# Side-chain changes in a minibinder against a ParB N-terminal domain-containing protein

The target is a ParB N-terminal domain-containing protein from Rhodobacterales.

Target sequence: MNQDLIPIADVSPHEEVDASHVDHIMTAIVTDRVIKRPLIVARGCKTLLDGHHRYHALRLLEVDFLPCVVVDYDDRSLVEVDSWREGEVVTREIIRSAAASNQMLPIKTSRHMLKFAVPLMGMPLADLFTDNFDIREPVLTQVEKESPCAPIQP

Starting binder sequence: MSRYAERLRRSSGNLTLFLLEVLEEASPEERDEVFREVLEALPSPRMRAKARRNYKVLTKALRAR

Predicted starting complex, target first:
């Protein structure tokens, strides 16, 4: 398994979340200015396996990267999946399909059991952003609809 | 002109982090005015939209703290 910064756009969640818990996690991140636990993603497809509430909290903060541990999802010695719901079957294929189709499973559907110690981290929140502040970039394509005046940028 | 225009021009950071810093410096009662001034310094509609989303999220988090 590898630790990596994965572009948030590449990671695909598979399950719905509780909005109030997302808000709680977001508040903690803003307060602490660090991410203490990595998200767990499948190698290759980048399906999110664990950390859905952290994913959405960071998405609300509009980060560019997620601090992740990347695992071989087909390796049963690293991760198992079953259902939180008695009598229901949840398979790796169901999880991948939900993520790939962007058809979120209901909250508390899948339970991923990690068979390795997840390393704690002190990832600064600031490290999850690129320098994508584009105040200096001219907005040429939109201004020409409004007026004969050319845009003025310093 | 906005008192944040020069600070923004000199910044090479991210808009979300900039806004968080500015909102933390301000008292809760000042935040709406501070935010309005930051918006005046942002010429791009895309950046203004991002700032509005961030403002809602960040002020919620700061109030809960």
């Amino acid at each position: 398994m590898n630790q990596d910064l994965i572009p948030i756009a590449d990671v695909s969640p598979h399950e719905e979340v509780d909005a109030s818990h997302v808000d709680h996690i977001m508040t903690a991140i803003v307060t602490d200015r660090v991410i203490k636990r990595p998200l767990i993603v499948a190698r290759g497809c980048k399906t999110l396996l664990d950390g859905h509430h952290r994913y959405h909290a960071l998405r609300l903060l509009e980060v560019d990267f997620l601090p992740c541990v990347v695992v071989d999802y087909d390796d049963r010695s690293l991760v198992e999946v079953d259902s939180w719901r008695e009598g229901e079957v949840v398979t790796r294929e169901i999880i991948r399909s939900a993520a790939a189709s962007n058809q979120m499973l209901p909250i508390k559907t899948s339970r991923h059991m990690l068979k390795f110690a997840v390393p704690l981290m002190g990832m600064p929140l600031a490290d999850l952003f690129t320098d994508n502040f584009d105040i200096r970039e001219p907005v040429l394509t939109q201004v020409e609809k409004e007026s004969p005046c050319a845009p003025i940028q310093p | 002109m906005s008192r944040y225009a020069e600070r923004l021009r000199r910044s090479s950071g991210n808009l979300t982090l900039f806004l968080l810093e500015v909102l933390e410096e301000a008292s809760p009662e000042e935040r709406d005015e501070v935010f309005r001034e930051v918006l005046e310094a942002l010429p791009s509609p895309r950046m203004r939209a991002k700032a509005r989303r961030n403002y809602k999220v960040l002020t919620k988090a700061l109030r809960a703290r």

Every structure and binding outcome described here is computed, and none is measured.

1. The first mutant is L15R/R53K. Binder L15 rests against the target's F133, and binder R53 forms a salt bridge with the target's E62. After these changes, the binder shows a large predicted loss of affinity relative to the starting design, which remains the working design. R15 still meets F133, while K53 touches E62 without bridging to it. The lost ion pair and the new charge beside an aromatic ring are both plausible costs.

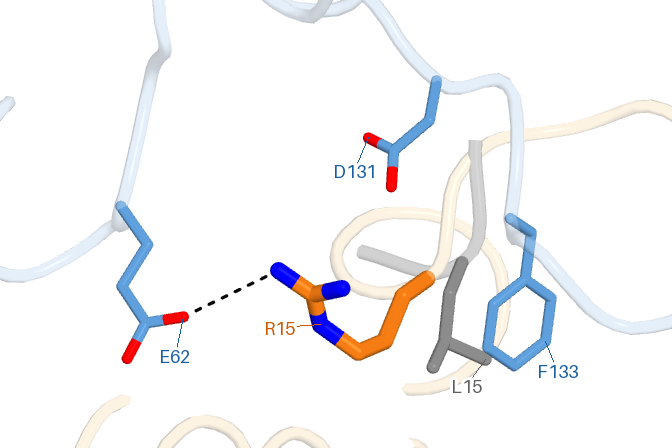
L15R near target E62, D131 and F133, with the old side chain gray, the new one orange and target residues blue. The close-ups each come from a single predicted structure, whose polar contacts are dashed; the text goes by what most predictions agree on, which may be fewer bonds.

2. In R46I/A64I, the binder gives up an arginine with no stable target contact and an alanine lying against target T27. If both isoleucines are introduced, modelled binding weakens. I46 finds no partner, I64 still meets T27, and binder K50 loses its salt bridge to target E62. A branched side chain may fit poorly beside T27, but the contacts give no clear explanation.

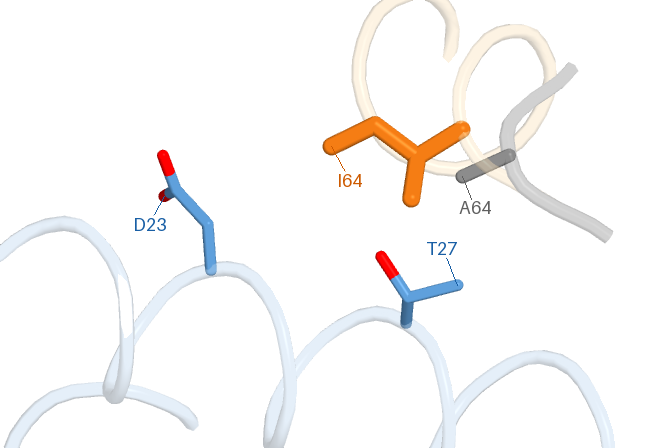
A64I beside target D23 and T27.

3. E24Q/L42K replaces the binder's salt-bridge partner for target R33 and a loop leucine that grazes target I135. Carrying this pair, the binder is predicted to be weaker than the working design. Q24 hydrogen-bonds to R33, K42 has no lasting contact, and binder A61 trades target V30 for M26 and T27. The loss could come from either site.

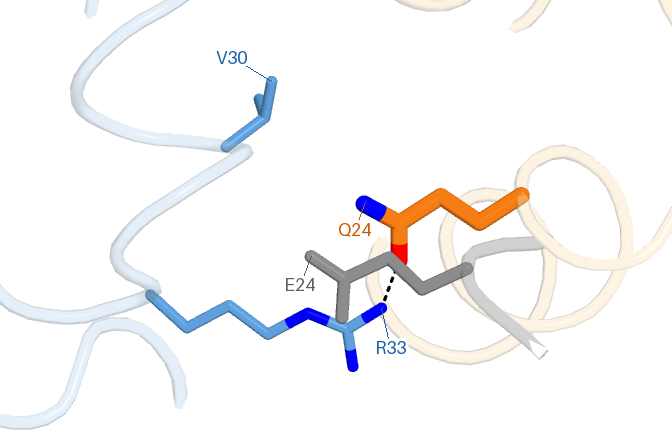
E24Q with target V30 and R33.

4. L17M/M47F alters two hydrophobic binder residues: L17, which lies on target A126 and F129, and M47, which lies on target F133. Introduced together, the changes are a predicted improvement, and this mutant becomes the working design. M17 contacts L125 and A126, and F47 stays on F133. Flexible methionine may follow the nonpolar surface better, or the two rings may pair well. The gain comes despite the loss of binder K50's salt bridge to target E62.

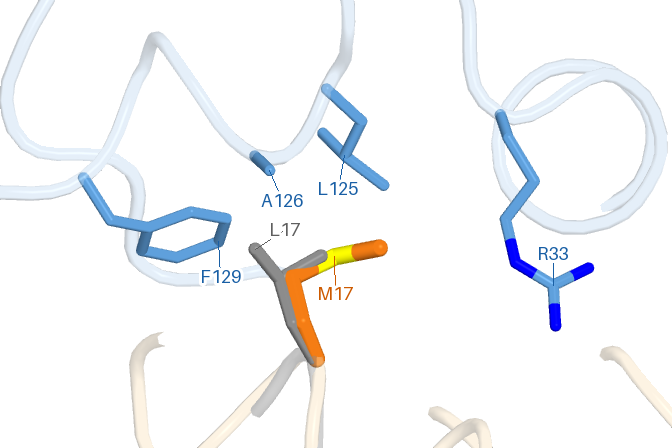
L17M among target R33, L125, A126 and F129.

5. M17E/F47M revisits the same binder positions, where M17 touches target L125 and A126 and F47 touches F133. Modelling suggests that the binder loses much of its affinity. E17 keeps only A126, and M47 moves to target D134 and I135. Since the starting design already accommodates M47, the likelier cause is a carboxylate shedding water to sit on a nonpolar patch.

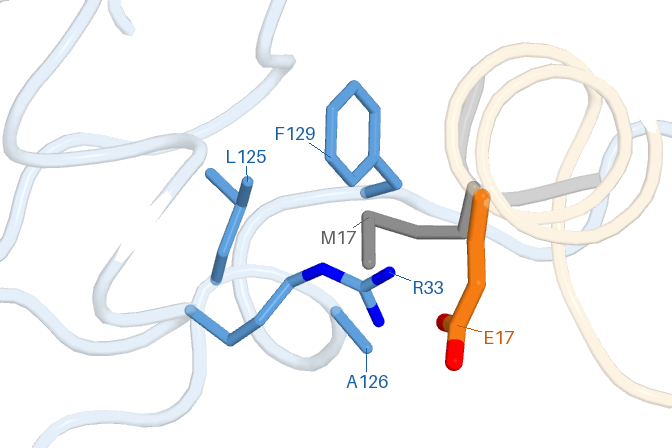
M17E among target R33, L125, A126 and F129.

6. K60E/R65Q removes two positive charges from the binder. K60 lies along target D23 and forms a salt bridge with it, while R65 sits near the like charge of target R33. After the substitutions, predicted affinity falls. Q65 gains a hydrogen bond to target T31, but E60 makes no stable contact. Facing D23 with another acid probably costs more than the new bond returns.

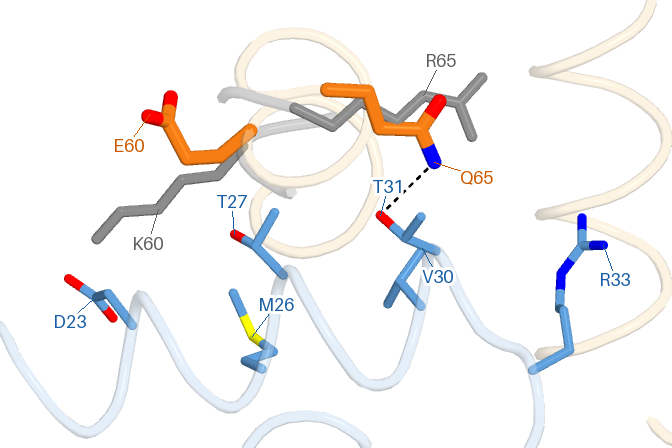
R65Q and K60E with target D23, T27, T31 and R33.

7. F47M/N54Q changes binder F47, which rests on target F133, and N54, which only brushes target L61 and E62. If this pair is introduced, modelled binding improves, and the mutant becomes the working design. Q54 nestles against L61 and E62 and hydrogen-bonds to both E62 and the backbone of target L60. M47 only skims F133 and E137, and binder L8 and P43 leave target F133 and I135. With position 47 back to its starting residue, the gain probably comes from glutamine's extra methylene bringing the amide within reach of its partners.

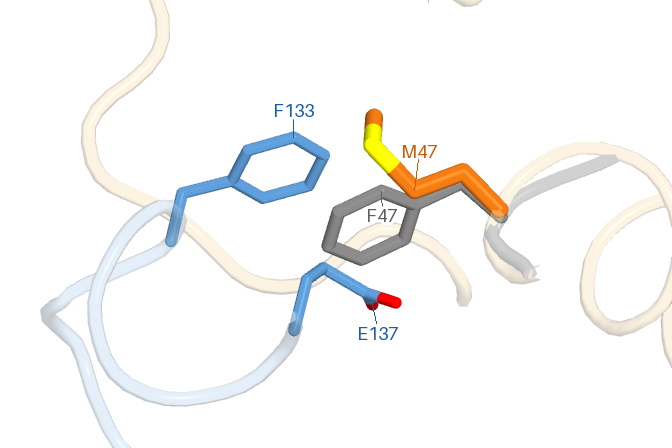
F47M near target F133 and E137, with the old binder laid onto the new pose.

8. M17W/L58Y puts aromatic rings in place of binder M17, now touching target L125, A126 and F129, and L58, which grazes target V30 and L61. Carrying both, the binder is expected to be far weaker. Y58 presses on V30 and L61, but W17 retains only A126. The pose shifts, separating binder L20 from V30 and Q54 from the target's L60 backbone. One or both rings appear too bulky for the original fit.

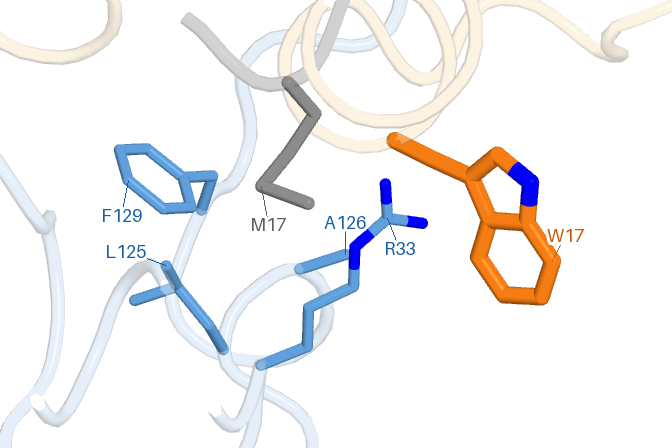
M17W among target R33, L125, A126 and F129.

9. L20M/L58A exchanges two binder leucines: L20 sits against target V30 and R33, and L58 lightly touches V30 and L61. Together the changes are a large predicted setback. M20 keeps V30 but trades R33 for target L125, and A58 loses touch with the target. Reshaping one side chain and shortening the other may leave the area around V30 poorly filled.

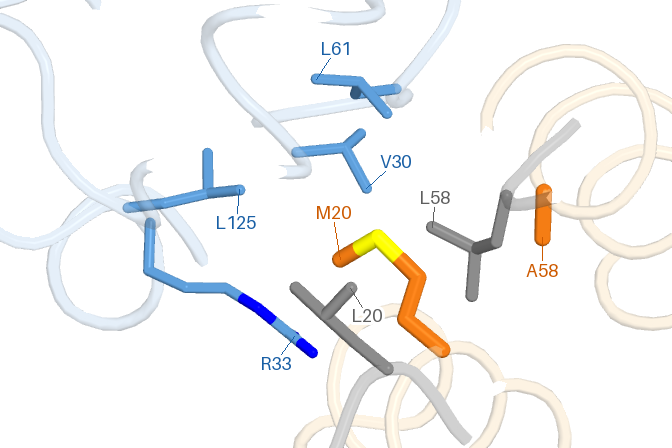
L20M and L58A with target V30, R33, L61 and L125.

10. L15M/V57F changes binder L15, which by now has no stable target contact, and V57, which lies on target M26 and L60. Modelling suggests that the binder loses affinity. M15 contacts target D131 and F133 and forms a backbone hydrogen bond with D131, while F57 keeps valine's partners. The added contacts do not explain the loss, though the ring may crowd a site suited to valine.

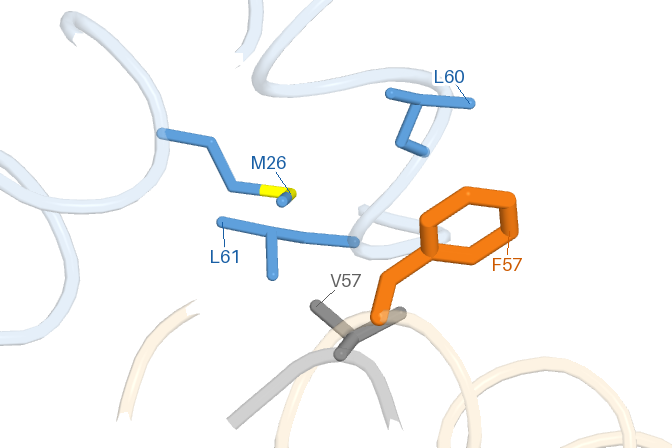
V57F against target M26, L60 and L61.

11. L20D/Q54W replaces binder L20, the contact for target V30 and R33, and Q54, which lies against target L61 and hydrogen-bonds to E62 and the L60 backbone. After these changes, predicted affinity drops steeply. The mutant cannot be placed reliably on the target, so its contacts are unknown. Aspartate would bring charge against V30, and tryptophan lacks glutamine's compact amide, so two anchors are probably disrupted at once.

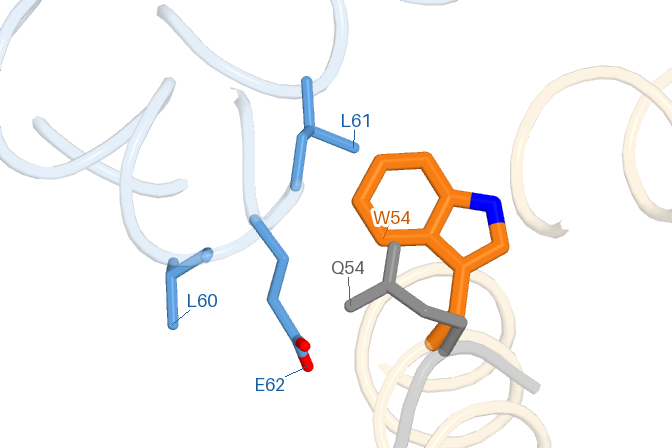
Q54W near target L60, L61 and E62, with the mutant laid onto the earlier design's pose.

12. E24I/L58Q alters binder E24, salt-bridged to target R33, and L58, at the fringe of target V30 and L61. If both are introduced, modelled binding stays about the same, and the working design is kept. I24 lies against R33, Q58 brushes L61, and binder L62 picks up target V30. The salt bridge thus seems replaceable, perhaps by nonpolar contact with arginine's long stem, which also cautions against blaming its loss alone for mutant 3.

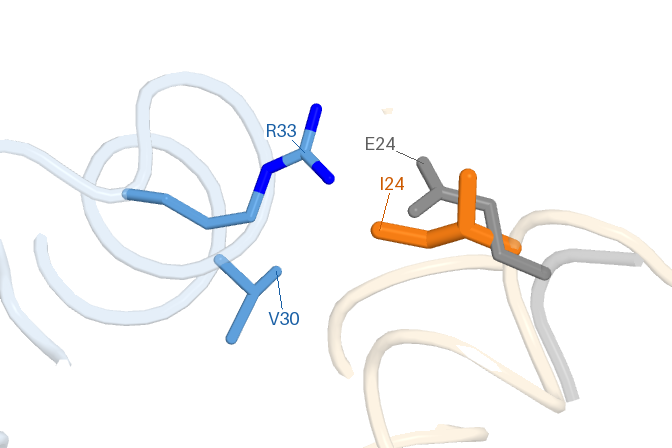
E24I with target V30 and R33.

13. R53N/L58Y changes the binder's salt-bridge partner for target E62 and the leucine grazing target V30 and L61. Carrying these, the binder is predicted to be much weaker. N53 hydrogen-bonds to E62 and Y58 settles on V30 and L61, but the pose shifts and binder Q54 loses target L61 and the L60 backbone. The shift echoes mutant 8, suggesting that tyrosine acts as a wedge, and the missing ion pair may add to the cost.

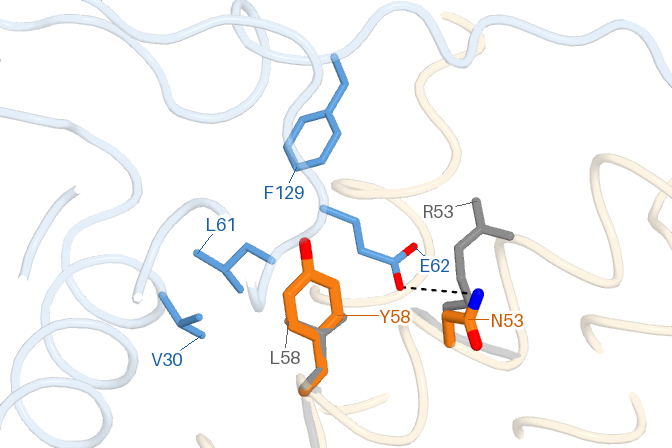
L58Y and R53N with target V30, L61, E62 and F129, the old binder laid onto the new pose.

14. K50R/R53W concerns two binder residues facing target E62: K50 just reaches it, and R53 forms the salt bridge. The double change is a predicted setback. R50 takes over the bridge, while W53 lies on target L60 and E62. A bridge from position 50 apparently cannot substitute for one from 53, or else the indole fits badly beside the acid.

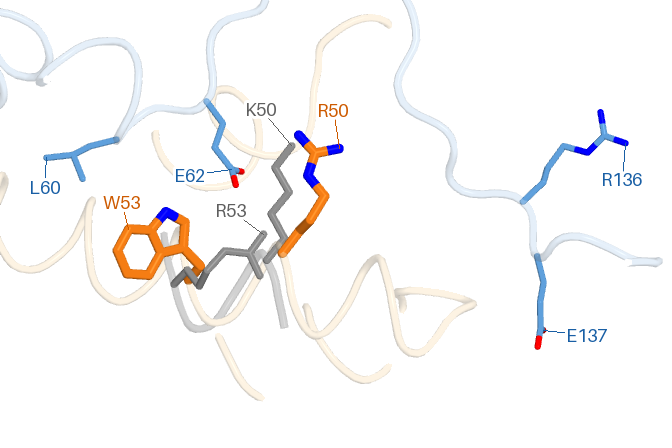
R53W and K50R with target L60, E62, R136 and E137.

15. S12D/N14D places two acids in a binder loop, where S12 skims target D131 and N132 and N14 rests on target F129. Modelling suggests that the binder retains about the same affinity, and the working design stands. D12 brushes target D131 and R136, and D14 keeps F129 despite lying near target D64. These positions may be exposed enough for water to screen the charges.

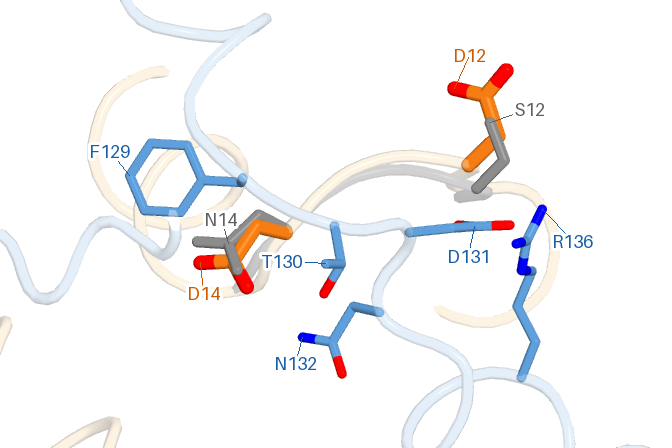
N14D and S12D with target F129, D131, N132 and R136, the old binder laid onto the new pose.

16. T16A/R46Q changes binder T16, which touches target F129 and hydrogen-bonds to the backbone of target L61, and R46, which has no regular partner. After the substitutions, the binder shows a predicted loss of affinity. A16 keeps F129 but not the hydrogen bond, and Q46 remains unpaired. The pose shifts, and binder Q54 loses target L60 and L61. Threonine's hydroxyl probably helps seat the binder, although both mutants lacking R46 fare worse, so that residue may matter too.

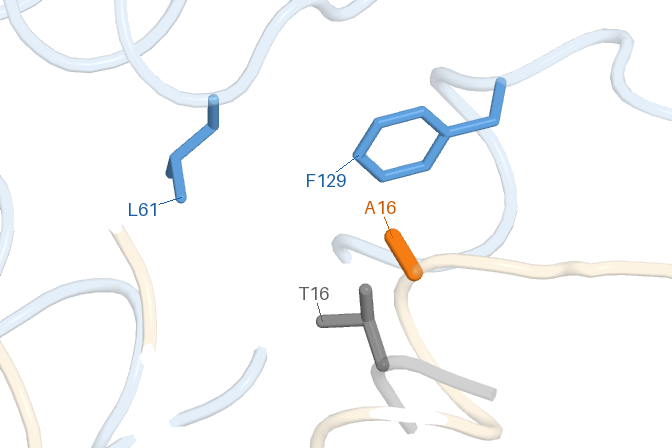
T16A beside target L61 and F129.

17. S12Y/L58F enlarges two lightly engaged binder residues, S12 near target D131 and N132 and L58 near target V30 and L61. If both rings are introduced, modelled binding weakens greatly. Y12 finds no stable contact, while F58 presses on V30 and L61. The pose shifts, and binder Q54 loses both hydrogen bonds. All three mutants with a ring at 58 shift and fare much worse, which points to crowding there.

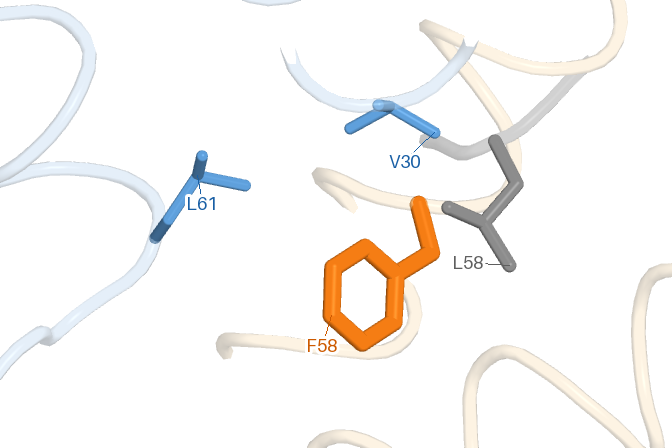
L58F against target V30 and L61.

The best design overall is mutant 7, which differs from the start by L17M/N54Q. It is predicted to bind more strongly than the starting design, and its interface is modelled with confidence.

Final binder sequence: MSRYAERLRRSSGNLTMFLLEVLEEASPEERDEVFREVLEALPSPRMRAKARRQYKVLTKALRAR

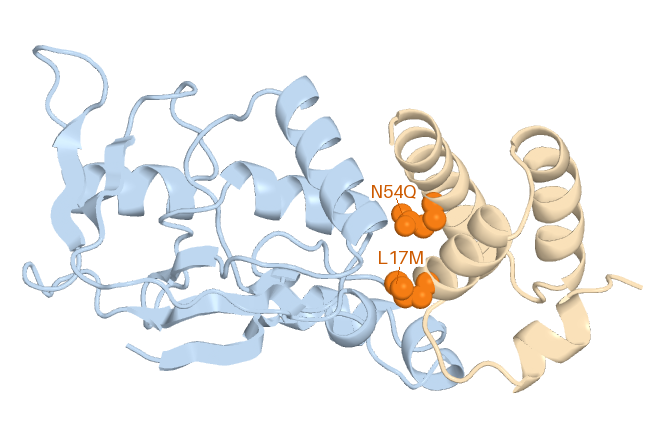
The final complex, with the target pale blue, the binder pale orange and side chains that differ from the start as orange spheres.

The predictions favor a binder that covers the target's nonpolar patches with moderately sized side chains: methionine at binder position 17 for target L125, A126 and F129, leucine at 20 for V30 and R33, valine at 57 for M26 and L60, and alanines at 61 and 64 for V30 and T27. Polar anchors complete the fit, with binder T16 bonding to the target's L61 backbone, Q54 to its L60 backbone and E62, R53 to E62, and K60 to D23. Binder positions 12, 14 and 24 appear more tolerant, and close contact with target F133 seems dispensable.

Because the changes come in pairs, individual preferences remain inferences. With that reservation, the predictions favor avoiding acids at binder positions 17, 20 and 60, replacements for R53, and bulky rings at 17, 54, 57 and especially 58, where closer contact with the target repeatedly comes at the expense of Q54's hydrogen bonding.